# Fitting a nanobody to a charged helical surface

A surface that mixes leucines with arginines and acidic residues poses a double problem. A binder must cover the nonpolar patches while giving nearby charges acceptable partners, since pulling a charge out of water is costly. Our example is a largely helical site on a tetratricopeptide repeat protein from Streptomyces mirabilis, and the binder is a nanobody (VHH). Every structure and binding effect described here is a computer prediction, with no measurement behind it.

Target sequence: MEQLTETLGATHPSTLVCRTNLASDHYALGDTAGALSLDTETLRGFREVFDADHPSTLACAANLAMDLRAVGRVEEAEALRSDTRNRLLRTLGSGHPAVGEAADRDHRADCDIDPMPL

Starting nanobody: QVQLVETGGGLVQAGGSLRLSCAASGRTISTYTMAWFRQAPGTEREFVALITSDGSTNYADSVKGRFVISRDNDKNMAYLQMNSLKSEDTAIYYCGADKYSSIYYGRIKELYDYWGQGTQVTVSS

Structure prediction before any mutation:
Amino acid sequence: MEQLTETLGATHPSTLVCRTNLASDHYALGDTAGALSLDTETLRGFREVFDADHPSTLACAANLAMDLRAVGRVEEAEALRSDTRNRLLRTLGSGHPAVGEAADRDHRADCDIDPMPL
Amino acid sequence: QVQLVETGGGLVQAGGSLRLSCAASGRTISTYTMAWFRQAPGTEREFVALITSDGSTNYADSVKGRFVISRDNDKNMAYLQMNSLKSEDTAIYYCGADKYSSIYYGRIKELYDYWGQGTQVTVSS
Repeated sequence: MEQLTETLGATHPSTLVCRTNLASDHYALGDTAGALSLDTETLRGFREVFDADHPSTLACAANLAMDLRAVGRVEEAEALRSDTRNRLLRTLGSGHPAVGEAADRDHRADCDIDPMPL
Repeated sequence: QVQLVETGGGLVQAGGSLRLSCAASGRTISTYTMAWFRQAPGTEREFVALITSDGSTNYADSVKGRFVISRDNDKNMAYLQMNSLKSEDTAIYYCGADKYSSIYYGRIKELYDYWGQGTQVTVSS
């Protein structure tokens, strides 16, 4: 992680993808505070590179909502999850699988997202 | 770099009102989301209110209808009008700034880059 940041920069798509994967590893191991920290940093990066409605930004926001719930910040988690789903609905429509996936859960495998390189 | 300084805190009787001010310097806040958070002893810093660069607002349920956030971009200021104060509102109030101006992200304290040092509000019964 540190080597990618030094070589490519903190907001380079490869750095953001790497941090997303690392956060999900931390989450799976029960380090939910670590996952929260990494996903927060990653979301900041996606907001710089993309806009609020970009699929990669929304995927990161969904992961962050899971982290918030896992550390007991349930109201923040639900607000973020609800807004993320609403943004997906506006951009993709109610019949799109990604909307259903965003509505569903504790499932980080749906959030194991590789954003397209720019 | 943005510097934020809160003023207007103090001691007030329950049912009373206070107006907090947040003065920004270093950069204009016209494109920032501005927010107020608060922290009582033994608790985490919690969201109170935010106002986006375009004037959209959002409030914690505990303060909705009693508090009003506003901004004056020409003066580089944000404000929190606090009415019908309760003892539960006793806390240090912090002003925060988030340059990405996002409503849903603006409730998450970890996404704010800039904070003031806080101003104490004490509501006596």

Residues are numbered sequentially along each chain, with no antibody numbering scheme. The starting interface comes from the nanobody's CDR3 loop, where all the swaps fall. Each design is compared with the template, meaning the best design so far.

## Design 1: Lys109Arg

Lys109Arg ranks about level with the starting nanobody, which remains the template. The binder's lysine sits near Arg73, in a target loop, and an arginine does the same. The charged group changes shape, but positive still faces positive.

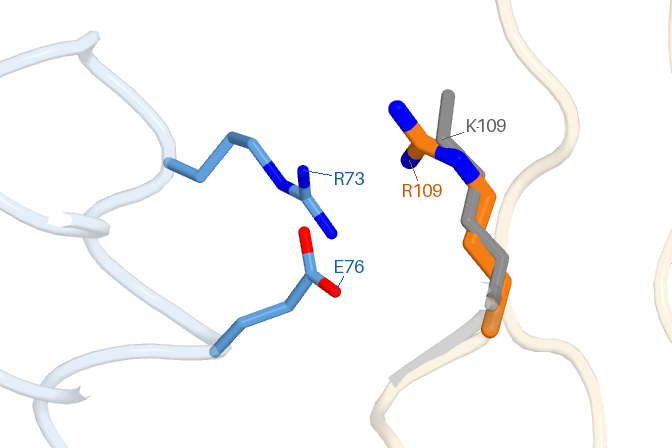
Lys109Arg near target Arg73 and Glu76, with the old side chain in gray, the new one in orange and target residues in blue. Here and below, any dashes link polar atoms that lie close in one sampled model; some don't hold up in repeat predictions, and the text doesn't count them.

## Design 2: Ser102Glu

The predicted effect of Ser102Glu is positive. Serine only grazes target Arg87, whereas glutamate forms a salt bridge with Arg47 on a target helix and rests against Ala52 in a target loop. Its greater reach and negative charge probably explain the gain. This design becomes the template.

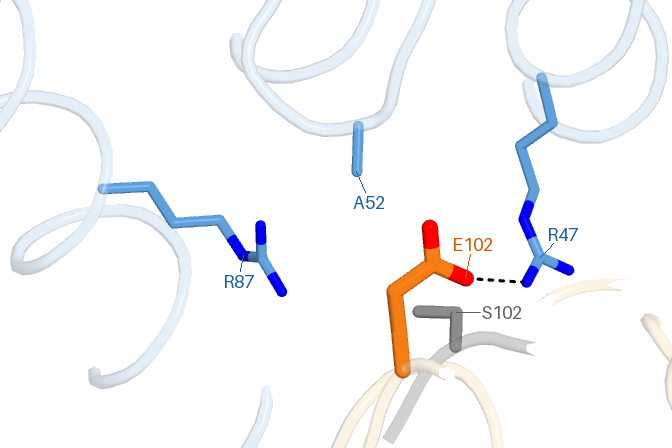
Ser102Glu with target Arg47, Ala52 and Arg87.

## Design 3: Asp98Ser

Asp98Ser is superior by the score and joins Glu102 in the template. This is surprising, because aspartate forms a salt bridge with target Arg47 and serine makes no lasting target contact.

Elsewhere, binder Tyr100 gains contact with target Arg44 and binder Lys109 with target Arg73. Binder Tyr105 leaves target Ala61, and binder Lys99 approaches the similarly charged Arg44. Perhaps Glu102 makes the aspartate redundant and the loop settles better without it, but the contacts do not establish this.

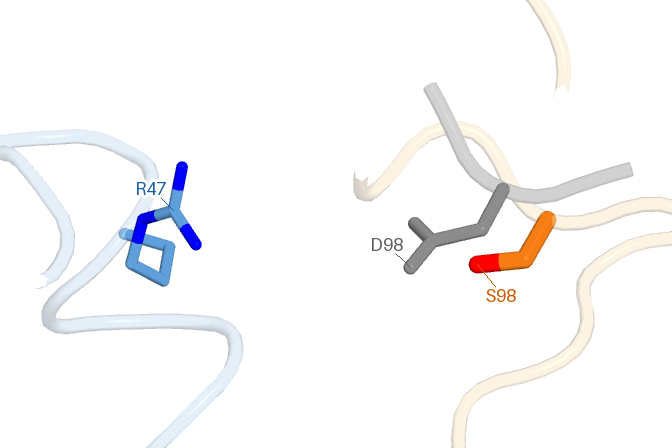
Asp98Ser beside target Arg47.

## Design 4: Asp113Ser

Asp113Ser ranks worse, so the template keeps its aspartate. The salt bridge to Arg44, on a target helix, gives way to a glancing contact. That arginine also loses its contact with binder Tyr100 and its hydrogen bond to the backbone of binder Tyr112. Asp113 may therefore hold Arg44 in place for its other partners.

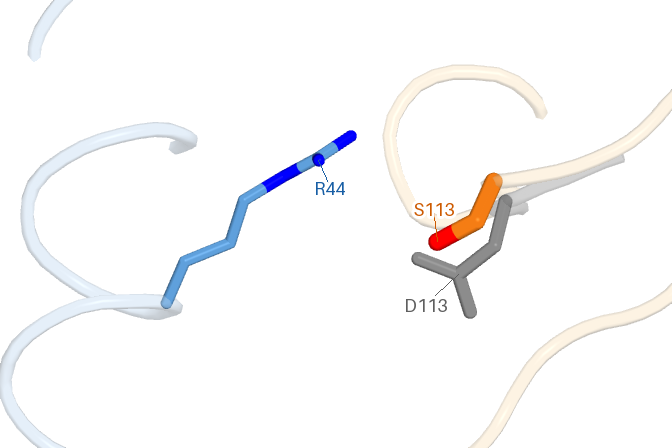
Asp113Ser beside target Arg44.

## Design 5: Tyr100Ile

For Tyr100Ile the predicted effect is strongly negative, and the swap is dropped. Tyrosine lies against target Arg44 and Arg47, while isoleucine merely brushes Arg44. Binder Arg107 also loses its salt bridge to target Glu75, and new nonpolar contacts elsewhere do not compensate. An aromatic face suits arginine's flat, charged end, which a branched aliphatic group probably cannot match.

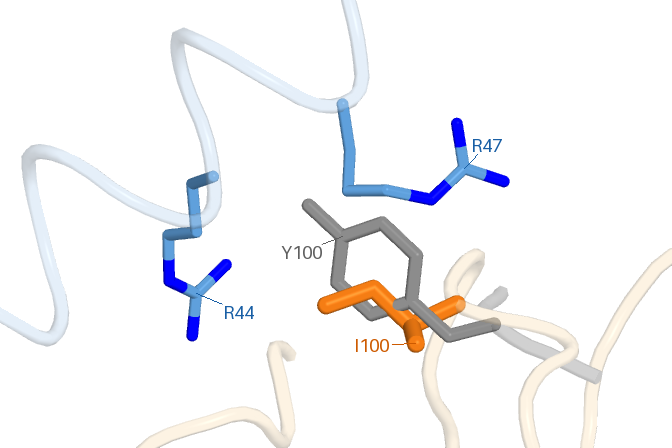
Tyr100Ile with target Arg44 and Arg47.

## Design 6: Tyr104Phe

Tyr104Phe is essentially tied with the template, which stays as it is. Both rings lie against Ala79 and Asp83 on a target helix, so the hydroxyl appears to contribute little here.

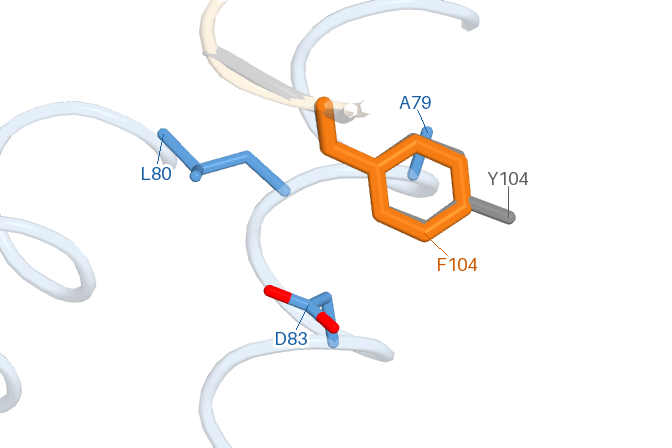
Tyr104Phe with target Ala79, Leu80 and Asp83.

## Design 7: Arg107Gly

With Arg107Gly, the design is far inferior by the score and is set aside. Arginine pairs with target Glu75, whereas glycine only skims target Glu76. Binder Tyr104, Lys109 and Leu111 also lose their respective contacts with target Ala79, Arg73 and Leu43. Both the missing salt bridge and glycine's backbone flexibility could unsettle the loop.

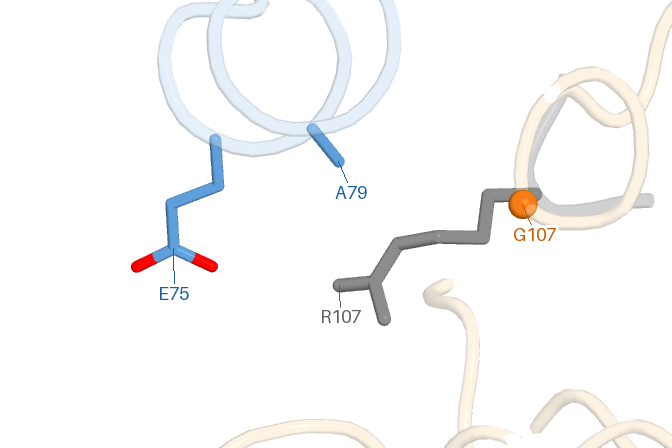
Arg107Gly with target Glu75 and Ala79.

## Design 8: Ile108Tyr

Ile108Tyr ranks far worse and is not kept. Isoleucine nestles against Leu68 on a target helix, a natural nonpolar pairing. With tyrosine, the complex cannot be modelled reliably, so its contacts are unknown. The larger ring may simply not fit.

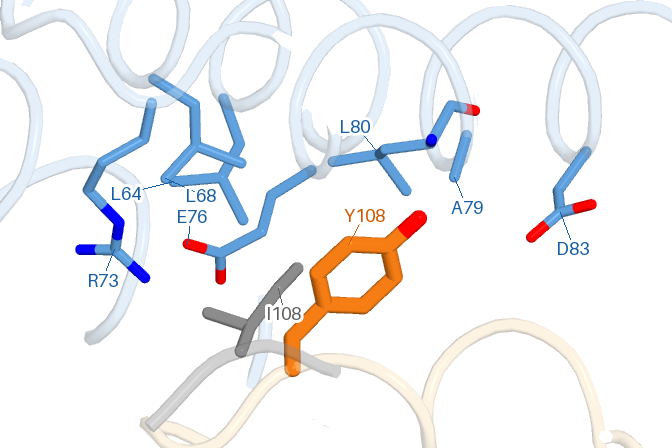
Ile108Tyr among target Leu64, Leu68, Arg73, Glu76, Ala79, Leu80 and Asp83.

## Design 9: Tyr112Glu

A large negative effect is predicted for Tyr112Glu, leaving the template unchanged. Tyr112 hydrogen-bonds to target Arg44 through its backbone, and the glutamate variant yields no trustworthy binding arrangement. Glutamate has the same backbone atoms, so that bond alone does not explain the result. The ring may support the loop's shape.

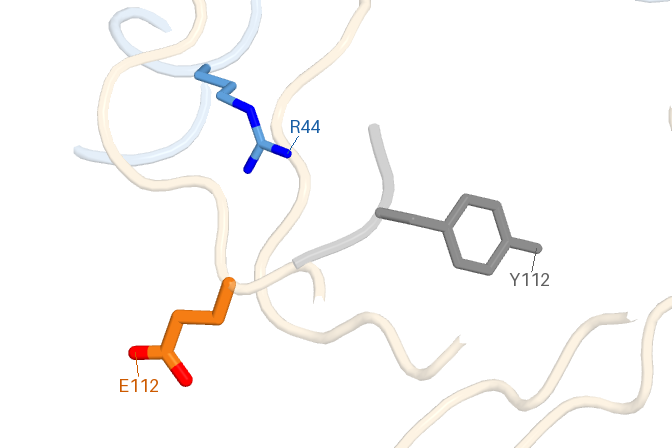
Tyr112Glu near target Arg44, with the variant laid onto the earlier design's pose.

## Design 10: Glu102Ser

Glu102Ser, which restores the original serine, ranks much worse, and the glutamate stays. The salt bridge to target Arg47 and the contact with target Ala52 disappear, leaving a faint touch on target Asp83. With serine also at binder position 98, neither position offers Arg47 an acid, which may explain the size of the loss.

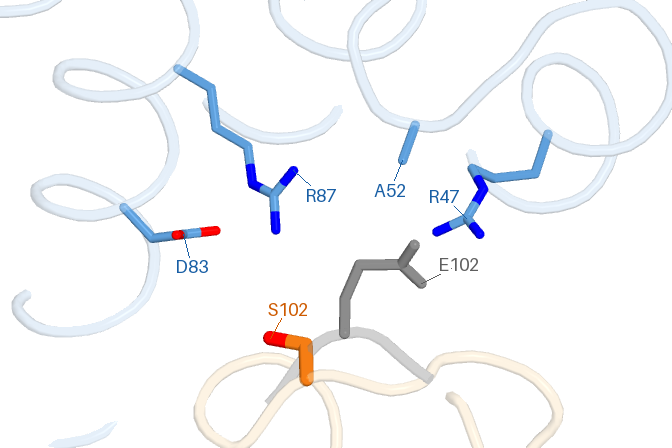
Glu102Ser with target Arg47, Ala52, Asp83 and Arg87.

## Design 11: Asp113Tyr

By the score, Asp113Tyr is greatly inferior, so Asp113 is retained. Tyrosine leans against target Arg44 but cannot form aspartate's salt bridge, and binder Tyr100 again loses contact with that arginine. Since both serine and tyrosine fall short, the negative charge seems to matter, and bulk may add a further penalty.

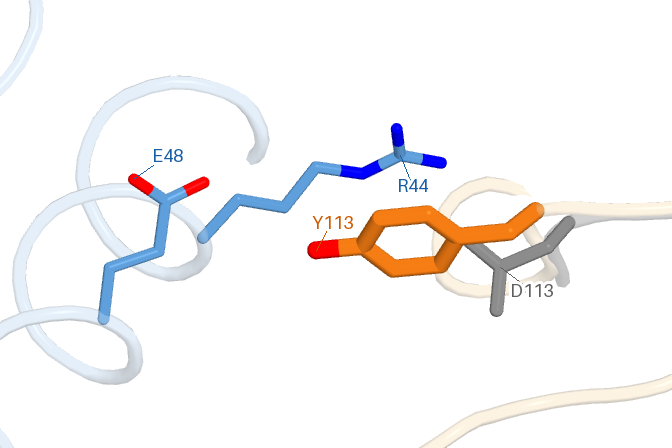
Asp113Tyr with target Arg44 and Glu48.

## Design 12: Tyr100Met

Tyr100Met has a strongly negative predicted effect and is discarded. Methionine keeps contact with target Arg47 but exchanges Arg44 for Leu43. Binder Tyr104 leaves target Ala79 and hydrogen-bonds to target Arg87, while binder Leu111 gains contact with target Thr40. These additions apparently cannot replace a ring spanning both arginines.

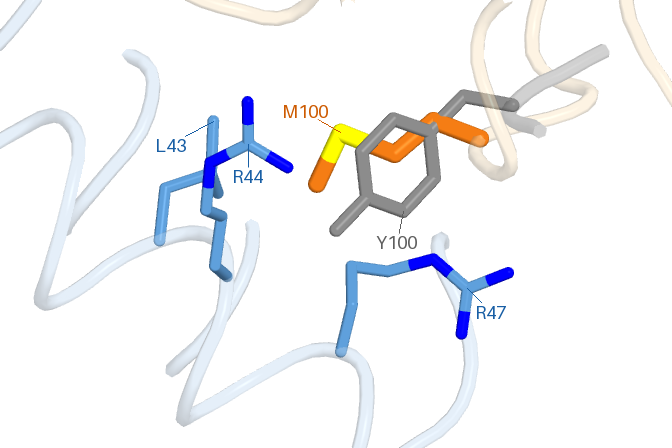
Tyr100Met with target Leu43, Arg44 and Arg47.

## Design 13: Glu110Tyr

The Glu110Tyr design ranks far worse than the template and goes no further. Glutamate rests on target Thr40, forms a salt bridge with target Arg73 and hydrogen-bonds through its backbone to target Arg44. The tyrosine variant cannot be placed on the target with confidence. Lost charge, added bulk or both could be responsible.

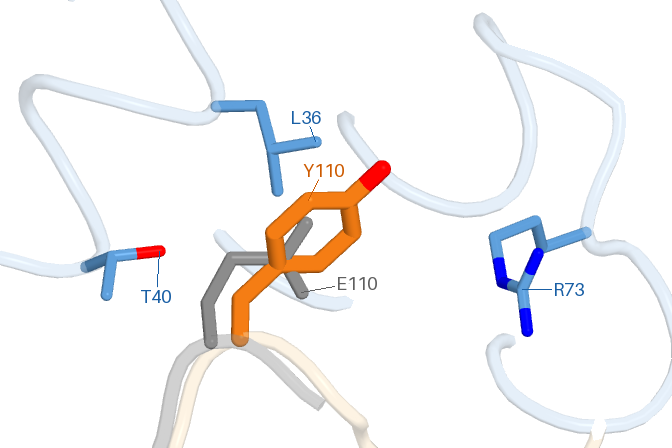
Glu110Tyr with target Leu36, Thr40 and Arg73.

## Design 14: Leu111Val

Leu111Val proves far inferior by the score, and leucine stays. Leucine reaches Leu43 on a target helix, but the shorter valine only brushes target Thr40 and Arg44. Binder Tyr100 picks up Leu43 and a hydrogen bond to the backbone of Arg44, while binder Tyr112 loses its own bond to Arg44. The loop seems to rearrange around the gap without making up for it.

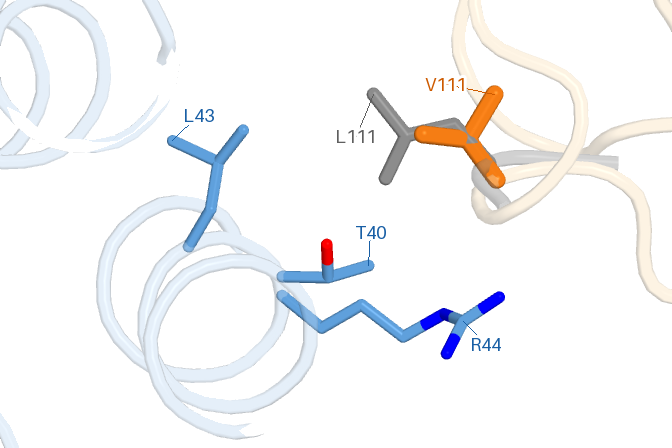
Leu111Val with target Thr40, Leu43 and Arg44.

## Design 15: Tyr105Phe

The predicted effect of Tyr105Phe is negative, so the template keeps tyrosine. Both rings contact target Leu43 and Arg47. Phenylalanine adds target Leu80, and binder Leu111 gains target Thr40. These contacts do not account for the decline, though the comparison suggests a role for the hydroxyl.

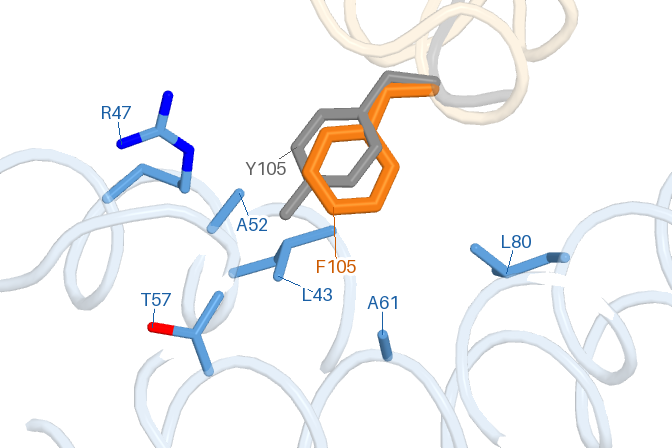
Tyr105Phe with target Leu43, Arg47, Ala52, Thr57, Ala61 and Leu80.

## Design 16: Tyr100Phe

Tyr100Phe ranks worse and is not adopted. Phenylalanine preserves the contacts with target Arg44 and Arg47 and adds Leu43. However, binder Tyr105 loses target Arg47 while gaining Ala61, and binder Arg107 loses its salt bridge to target Glu75. The penalty is milder than with isoleucine or methionine, suggesting that the ring does much of the work and the hydroxyl also helps.

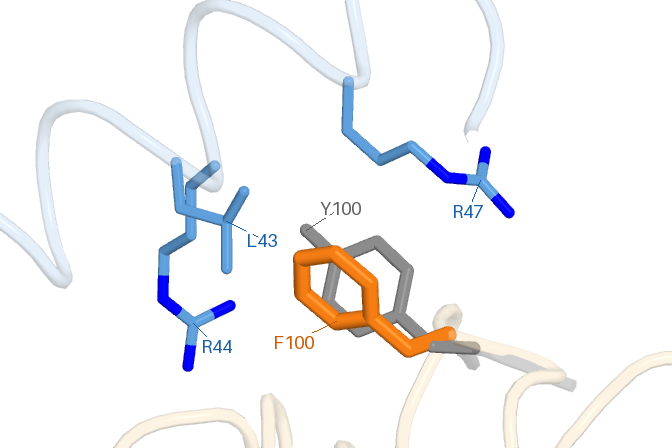
Tyr100Phe with target Leu43, Arg44 and Arg47.

## What this target wants from a binder

The best design overall is design 3, carrying Ser102Glu and Asp98Ser. It ranks far better than the starting nanobody, and its interface is predicted with confidence.

Final nanobody: QVQLVETGGGLVQAGGSLRLSCAASGRTISTYTMAWFRQAPGTEREFVALITSDGSTNYADSVKGRFVISRDNDKNMAYLQMNSLKSEDTAIYYCGASKYSEIYYGRIKELYDYWGQGTQVTVSS

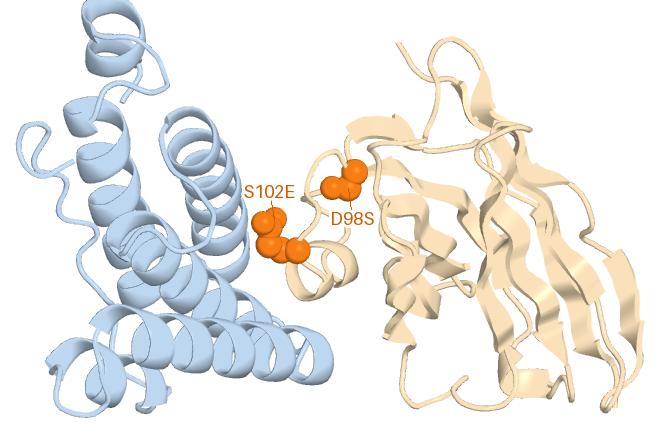
The final complex, with the target in pale blue, the binder in pale orange and the side chains that differ from the start as orange spheres.

The predictions favor well-placed acids facing the target's arginines: binder Glu102 for Arg47, Asp113 for Arg44 and Glu110 for Arg73. The final model also pairs Arg73 with the binder's framework Glu44, a contact no swap tests. Placement matters, since serine is preferred to aspartate at binder position 98 once Glu102 is present. Binder Arg107 supplies the opposite charge for target Glu75.

Among the nonpolar contacts, the predictions favor binder Ile108 against target Leu68 and binder Leu111 against target Leu43. They prefer tyrosine at binder position 100, across Arg44 and Arg47, and at positions 105 and 112. Position 104 accepts tyrosine or phenylalanine, and position 109 lysine or arginine.

The changes they disfavor are neutralizing the charges at binder positions 102, 107, 110 and 113, putting a bulky ring at 108, shortening 111, placing an acid at 112, and removing the ring at 100 or the hydroxyl at 100 or 105.